# Exploring a minibinder interface with SsgA

The target is sporulation and cell division protein SsgA.

Target sequence: MRRLSRVPVQGPGAPTVATSLDLQLVVAPGADVPVAACLRYDVRDPYAVFLDIHVGLDAPIVWTFARELLATGVREWAGVGDVTVHPGPGGAQHVYVALRGESGGAVLRARSSDIGGFLWRTERLVPIGSERKHFDLDLLLCRLLRHPAPSRAEGCDCRPRGSSAE

Starting binder: SGKIFYTKRLKAEDGLTLTLIFEKPDPEEYSEEEIEEEKEESEEIKERVADALREQGYDDLAEELEKVFDEPLEKNFVIRPIVPRR

Co-folded model of the target and the binder:
């Protein structure tokens, strides 16, 4: 069963996909902790997905990794290094995302149908294998040159040069 | 076997983060010529990103990026920089 996911309504700007997830964080032996999260895709970063994890801090913890890693990980163990994705034992109801950070690792469990629905929506914007058509190095550099260090603005494409980030 | 993905995060002291995706292409899907073309593109991306970082005063991050490209995890990996918005 595919879960209906809300796509954020945005004004002029790059197409995005976002879906809210209720994940289970495996943080202690024998217990899962429910965690609110948001999985996002932006056509301007066509190879990547963003996972916002809301752990009770002022701002979410954001992880960035390959969309295709997520897509492969629904079916089999995928990835090395800081992010791996794999299905649950015995198949197909759950997907596990393992994150390795500076302070240790975390494992998040999601329903496969939620991940599949998100990926399906992203592929309608940019099919896997077609990402190069949407990759724009000049746009990436524009975002990099206009990213002042101390501030964060969600949904911002490029900040005007010389404007303060608030 | 298929494609293999490795993720590396580079962070500046002020919070700017650059996420790199390393792909090892599936040799059943790509010729040696196609892989070499992807490596050449990856090198151009690295050079232009490093230049932009230095223009903004992120010299240490630019040097770190260049070191990552100089010491690939596998000879056949392709690197695709991604800048998280922050």
């Amino acid at each position: 069963m595919r879960r209906l996911s809300r796509v954020p309504v945005q004004g002029p700007g790059a197409p995005t996909v976002a879906t809210s997830l209720d994940l289970q964080l495996v943080v202690a032996p024998g217990a899962d902790v429910p965690v609110a999260a948001c999985l996002r895709y932006d056509v301007r970063d066509p190879y990547a997905v963003f996972l916002d994890i809301h752990v009770g801090l002022d701002a979410p913890i954001v992880w960035t990794f390959a969309r295709e890693l997520l897509a492969t990980g629904v079916r089999e163990w995928a990835g090395v290094g800081d992010v791996t994705v794999h299905p649950g034992p015995g198949g197909a109801q759950h997907v596990y995302v393992a994150l390795r950070g500076e302070s240790g690792g975390a494992v998040l469990r999601a329903r496969s149908s939620d991940i599949g629905g998100f990926l399906w929506r992203t592929e309608r914007l940019v099919p896997i294998g077609s990402e190069r058509k949407h990759f724009d190095l000049d746009l990436l550099l524009c975002r990099l040159l206009r990213h002042p260090a101390p501030s964060r603005a969600e949904g911002c494409d490029c900040r005007p040069r010389g404007s303060s980030a608030e | 076997s298929g494609k293999i993905f490795y993720t590396k995060r580079l962070k500046a002291e002020d919070g700017l983060t650059l996420t790199l995706i390393f792909e090892k292409p599936d040799p059943e899907e790509y010729s040696e010529e196609e892989i070499e073309e992807e490596k050449e593109e990856s090198e151009e991306i690295k050079e232009r990103v490093a230049d932009a970082l230095r223009e903004q005063g992120y010299d240490d991050l630019a040097e770190e990026l260049e070191k990552v490209f100089d010491e690939p995890l596998e000879k056949n990996f392709v690197i695709r920089p991604i800048v998280p918005r922050r």

The structures and binding effects described here, however believable, are computed rather than measured.

## Candidate 1

In the starting binder, the first parent, R9 rests against target W63 and I45 against target L137. What does R9Q/I45L do?

Result: Computed binding is essentially unchanged, so the parent stays. Q9 lets go of W63, while L45 only grazes target F135, L137 and L140. Neither original contact appears indispensable.

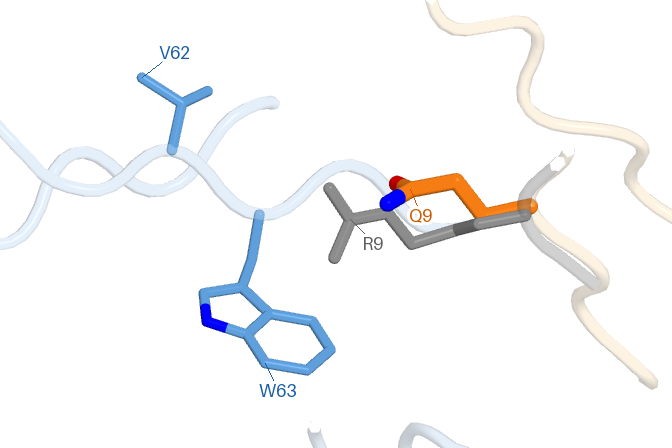
R9Q beside target V62 and W63, with the old side chain gray, the new one orange and target residues blue. In every panel, a dashed line is a polar contact in that particular model; the text follows the consensus of the predictions, so the two can differ.

## Candidate 2

Binder T7 skims the target around F65, T19 meets target T64, and V83 meets target L140 and L144. How does T7W/T19H/V83F fare?

Result: The modelled interface deteriorates sharply. W7 lies against target W63, F65 and their neighbours, H19 keeps T64, and F83 adds target L137 and L141. Binder A52 and Q56 lose interactions with target L145, so the extra bulk may disturb the fit.

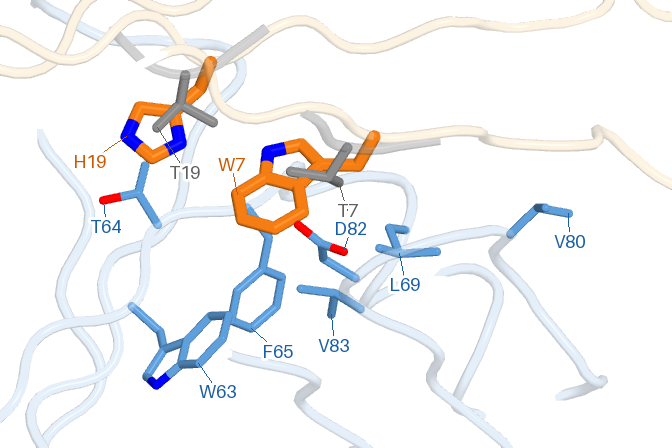
T7W/T19H near target W63, T64, F65 and D82.

## Candidate 3

Binder K11 grazes target E102 and I82 touches target A48, while E41 and R85 form salt bridges with target R132 and D42. What follows from K11P/E41L/I82N/R85K?

Result: Computed binding goes down. P11, N82 and K85 contact target E102, Y47 and F50, respectively, but the loss of both salt bridges may outweigh this.

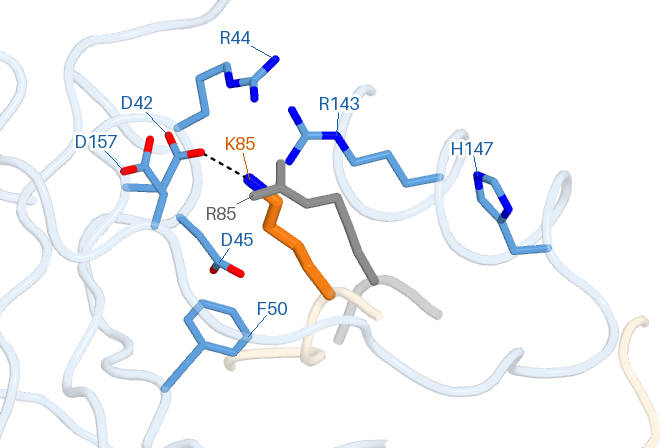
R85K among target D42, R44, F50 and R143.

## Candidate 4

Binder I21 sits against target A66, and A52 against target L145. Does I21M/A52I make a difference?

Result: Predicted stability holds level, and the parent is retained. M21 adds target Y47, A48 and F65, and I52 adds target L141. The binder shifts, however, and packing lost by its R48 and L53 may cancel the gains.

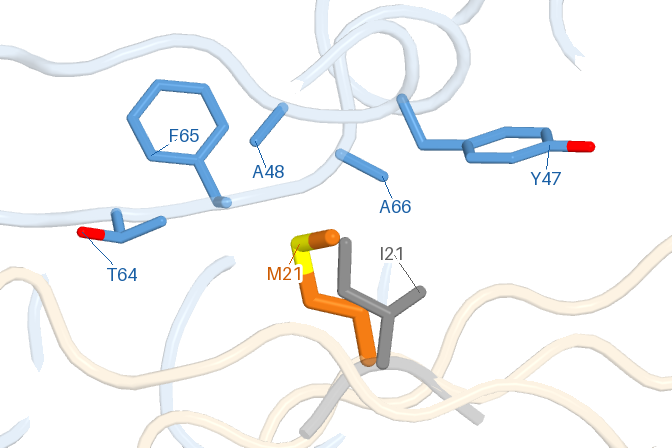
I21M beside target Y47, A48, F65 and A66.

## Candidate 5

Binder E23 lies near the similarly charged target E68, and I45 touches target L137. What is the effect of E23Q/I45L?

Result: The pair is expected neither to help nor to hurt, and is dropped. Q23 has no lasting contact and L45 keeps L137, suggesting that the repulsion matters little.

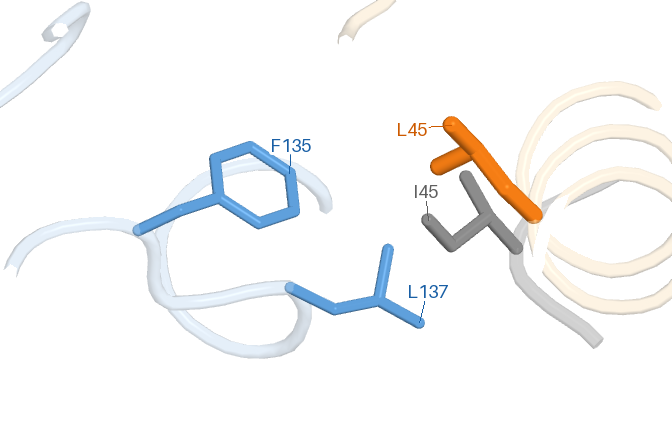
I45L with target F135 and L137.

## Candidate 6

Binder F5 lies on target E68 and L69, and A52 on target L145. Salt bridges link binder E38 and R48 to target R132 and D138. How does F5E/E38N/R48Y/A52R compare?

Result: It is predicted to destabilize the complex. Y48 hydrogen-bonds to D138 and R52 reaches target L141, but both salt bridges vanish and E5 puts negative charge beside E68. The binder shifts, and poorer charge matching is a plausible cause.

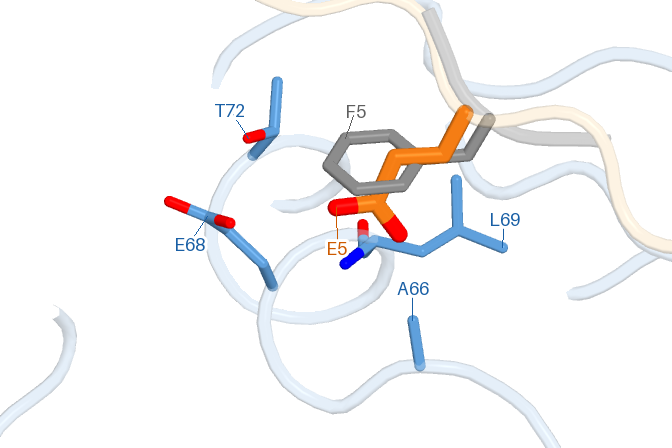
F5E near target A66, E68, L69 and T72.

## Candidate 7

Binder E41 pairs with target R132, while P84, in the third strand, has no consistent partner. What happens with E41M/P84V?

Result: The modelled interface improves greatly, and this becomes the parent. M41 only brushes R132, whereas V84 settles against target L140 and L144. Valine suits both a strand and a leucine surface, making it the likelier contributor, although neither change is tested alone.

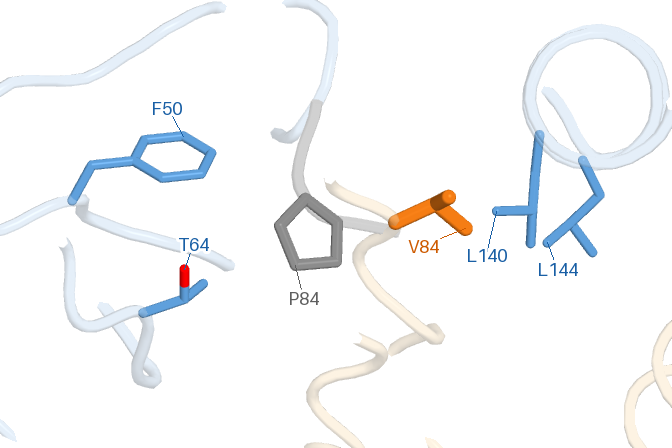
P84V with target F50, T64, L140 and L144.

## Candidate 8

Binder R9 contacts target W63 and D82, and K11 is unengaged. Binder P81 meets target Y47 and F135, while R85 meets target F50 and V62, near the positive R40. What does R9E/K11R/P81N/R85Q bring?

Result: Computed binding goes up, and all four changes carry forward. N81 hydrogen-bonds to target D45 and the Y47 backbone, and Q85 to target T64. E9 disengages and R11 grazes target E102. The new hydrogen bonds and reduced repulsion may explain the gain.

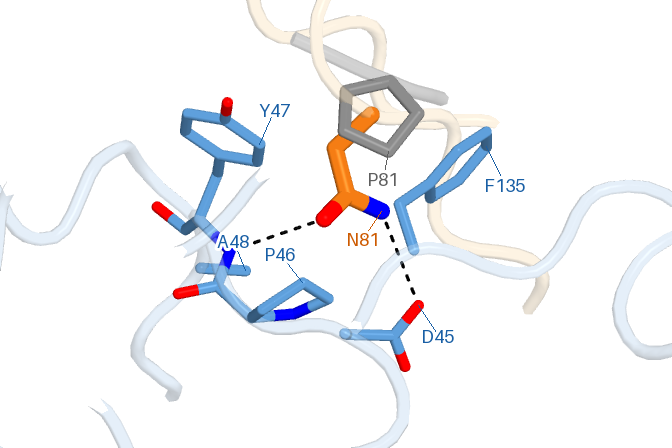
P81N beside target D45, Y47 and F135.

## Candidate 9

Binder F5 now rests on target Y47, A66 and E68, and R11 lightly touches target E102. Where does F5K/R11T lead?

Result: The changes are expected to hurt. K5 gains a salt bridge with E68 but loses Y47, and T11 has no regular partner. An exposed charge pair may be a poor substitute for aromatic packing.

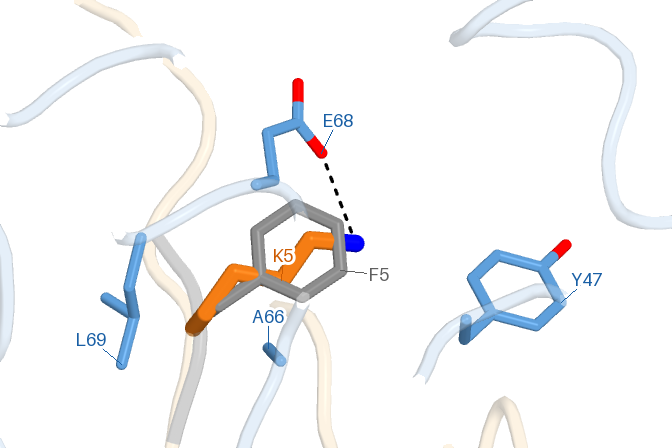
F5K among target Y47, A66, E68 and L69.

## Candidate 10

Binder F5 contacts target Y47, A66 and E68, while N81 bonds to target D45 and the Y47 backbone. How does F5L/N81H perform?

Result: The modelled interface deteriorates. L5 trades Y47 and A66 for target L69 and a backbone bond to target V80. H81 keeps the D45 bond but loses the one to Y47. A looser hold around Y47 could be responsible.

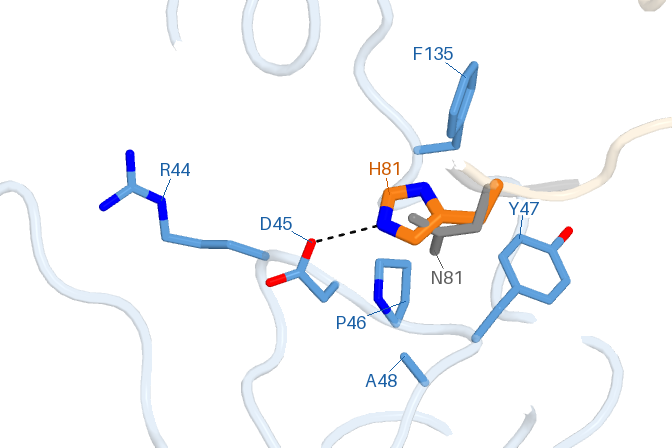
N81H near target D45, Y47 and F135.

## Candidate 11

Binder L16 skims target L144, E55 touches target L145, and R80 leans on target Y47 near R132. What comes of L16I/E55D/R80Q?

Result: Computed binding falls steeply. I16 and Q80 keep similar packing, while the shorter D55 no longer reaches L145. Binder I21 and N81 also lose some packing, but these modest differences do not readily explain so large a drop.

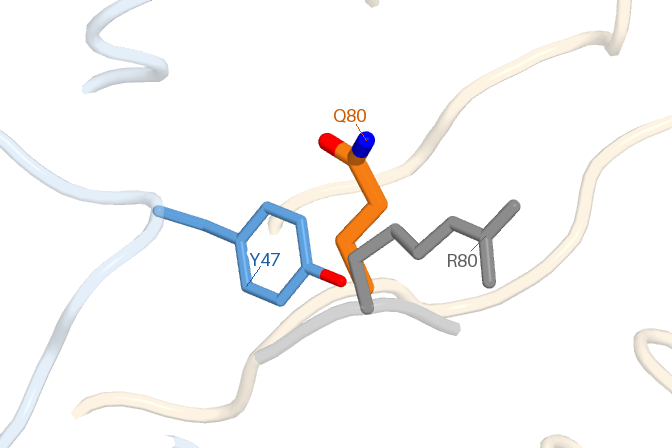
R80Q beside target Y47.

## Candidate 12

Binder I21 covers target Y47, A48 and A66, I82 brushes target D45, F135 and L140, and R86 bonds to the target L144 backbone. What does I21A/I82A/R86L do?

Result: It is predicted to destabilize the complex severely. Both alanines make only faint contact, and L86 rests on target H147. Binder N81 also loses its bond to D45. Trimming the isoleucines may remove support for the binding strands.

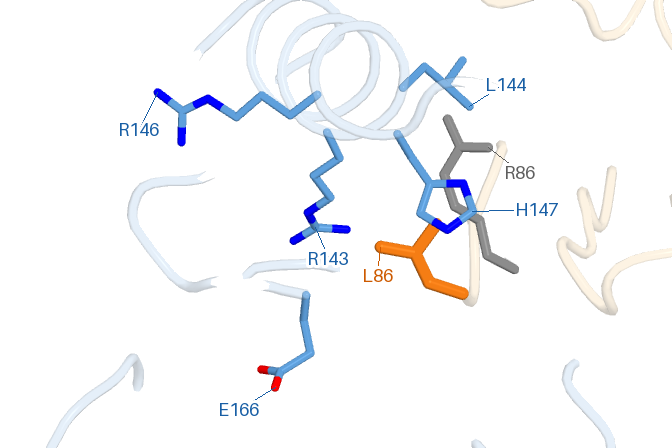
R86L with target R143, L144, R146 and H147.

## Candidate 13

Binder Y6 touches target V80 and G81; I21, target Y47, A48 and A66; and I45, target F135 and L137. Binder N81 bonds to target D45 and Y47. How does Y6F/I21M/I45L/N81L turn out?

Result: Computed binding goes down sharply. F6, M21 and L45 keep only V80, A66 and L137, respectively, and L81 merely grazes F135. Since I21M and I45L appear earlier in neutral candidates, suspicion falls on the lost N81 hydrogen bonds, though Y6F may contribute.

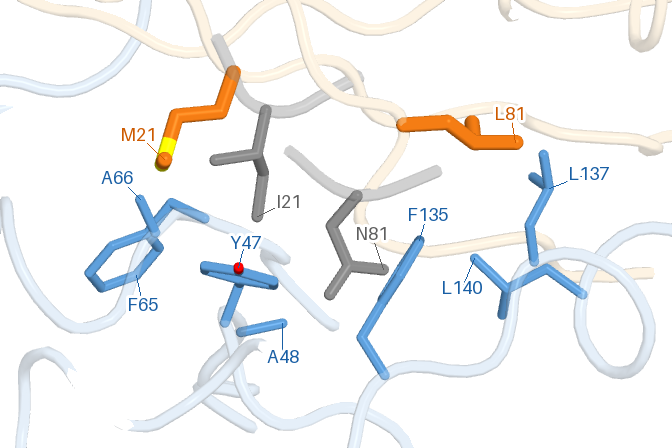
N81L/I21M near target Y47, A48, A66 and F135.

## Candidate 14

Binder K3 pairs with target E68, M41 is unengaged, R80 touches target Y47, and V84 meets target L140 and L144. What about K3N/M41H/R80W/V84I?

Result: This combination is expected to hurt. W80 and I84 keep their packing partners and H41 reaches target R132, but N3 gives up the salt bridge. That loss, with reduced packing by binder I4 and Y6, suggests a loosened N-terminal stretch.

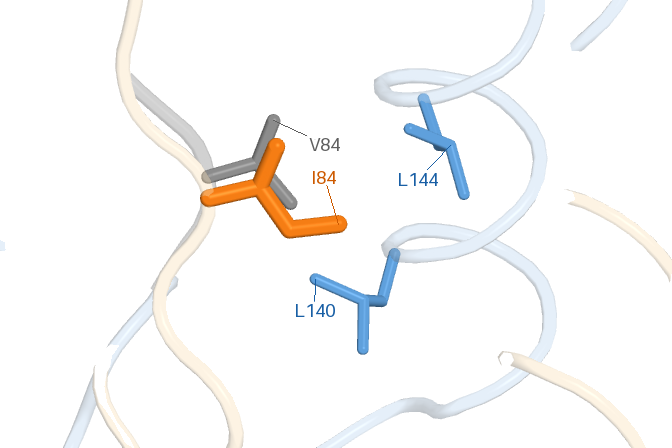
V84I beside target L140 and L144.

## Candidate 15

Binder T7 touches target F65, and V84 touches target L140 and L144. Binder L16 grazes L144, and R86 bonds to its backbone. What follows from T7I/L16R/V84A/R86K?

Result: The modelled interface deteriorates. I7 keeps F65 and R16 bonds to the target H147 backbone, but A84 scarcely reaches L144 and K86 disengages. Reduced hydrophobic coverage at position 84 is a plausible cost.

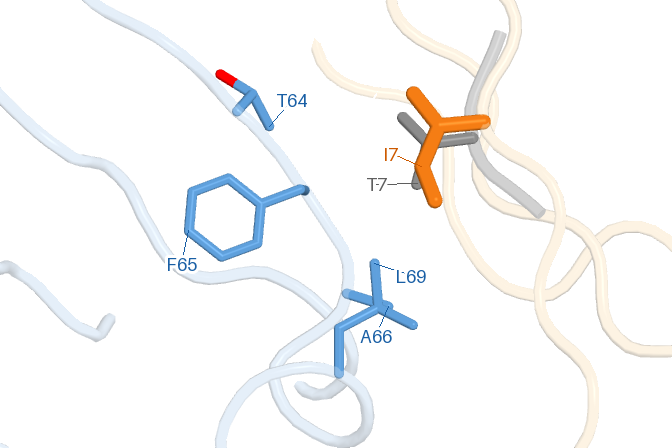
T7I among target T64, F65, A66 and L69.

## Candidate 16

Binder F5, R80 and N81 all contact target Y47, with N81 also bonding to target D45. Binder Q85 bonds to target T64. How does F5I/R80K/N81R/Q85R fare?

Result: A large destabilization is predicted. I5 moves to target L69, K80 keeps Y47, and R85 bonds to the target V62 backbone. R81 lies against target P46, Y47 and F135 without the asparagine's hydrogen bonds, whose loss probably contributes.

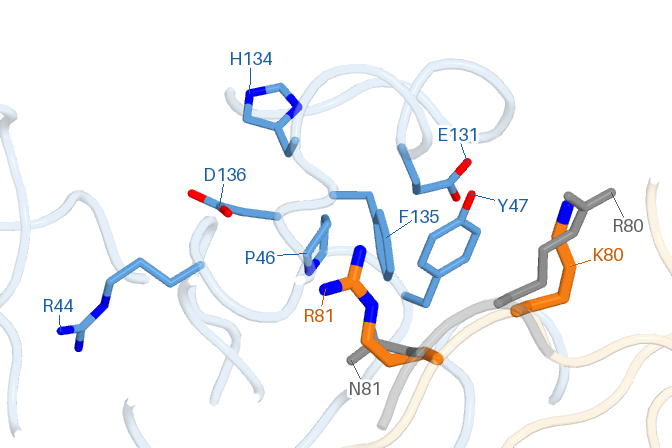
N81R/R80K near target P46, Y47 and F135.

## Candidate 17

Binder M41, in the first helix, and E64 and P72, in the second, have no persistent target contacts. What does M41E/E64R/P72Q do?

Result: It is predicted to stabilize the complex and becomes the parent. E41 restores the salt bridge to target R132, R64 forms one with target E102, and Q72 stays unengaged. Binder F5 and T7 gain backbone bonds to target V80, and T7 to target D82. Both charge pairing and backbone pairing may contribute.

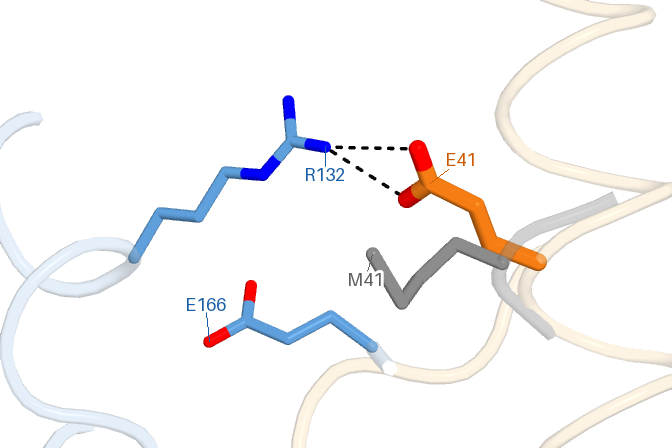
M41E with target R132 and E166.

## Candidate 18

Binder I4 touches target V80, K8 pairs with target D82, L10 skims target E102, and A52 meets target L144 and L145. What is the effect of I4M/K8E/L10F/A52G?

Result: Computed binding goes down. M4 keeps V80, but E8 loses the salt bridge, F10 disengages, and G52 hardly reaches the leucines. Charge reversal beside D82 and a flexible glycine within a helix are both likely costs.

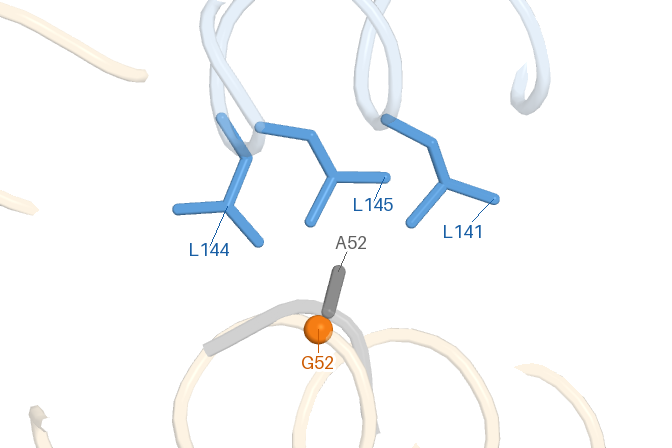
A52G beside target L141, L144 and L145.

## What the predictions favor

Candidate 17 is the best design overall, with computed binding far above the start. It carries R9E/K11R/E64R/P72Q/P81N/P84V/R85Q, position 41 having returned to glutamate.

Final binder: SGKIFYTKELRAEDGLTLTLIFEKPDPEEYSEEEIEEEKEESEEIKERVADALREQGYDDLAERLEKVFDEQLEKNFVIRNIVVQR

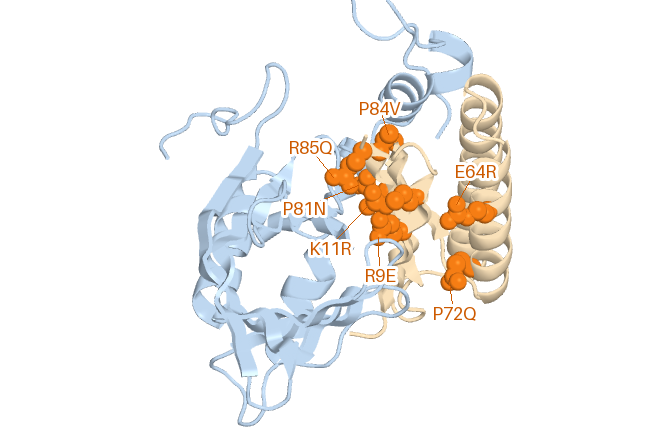
The final complex, with the target pale blue, the binder pale orange and side chains that differ from the start as orange spheres.

Because every candidate combines changes, individual preferences remain inferences. Against the target's helical leucines, L137 to L145, the predictions favor compact hydrophobic binder residues: I45, V49, A52, I82 and notably V84. Nearby they favor neutral amides, with binder N81 hydrogen-bonding to target D45 and Y47, and Q85 to target T64.

Around target A66, the preferred binder has an aromatic F5 and a sizeable hydrophobic residue at position 21, while its first strand pairs with the backbone of target V80 and D82. Complementary charges complete the interface: binder K3, K8 and R64 face target E68, D82 and E102, and binder E38 and E41 face target R132.

The predictions disfavor combinations that replace binder F5 or N81, shrink positions 21, 52 or 84, put bulky aromatics at 7 and 83, or place acidic side chains at 5 or 8, beside the target's own acids.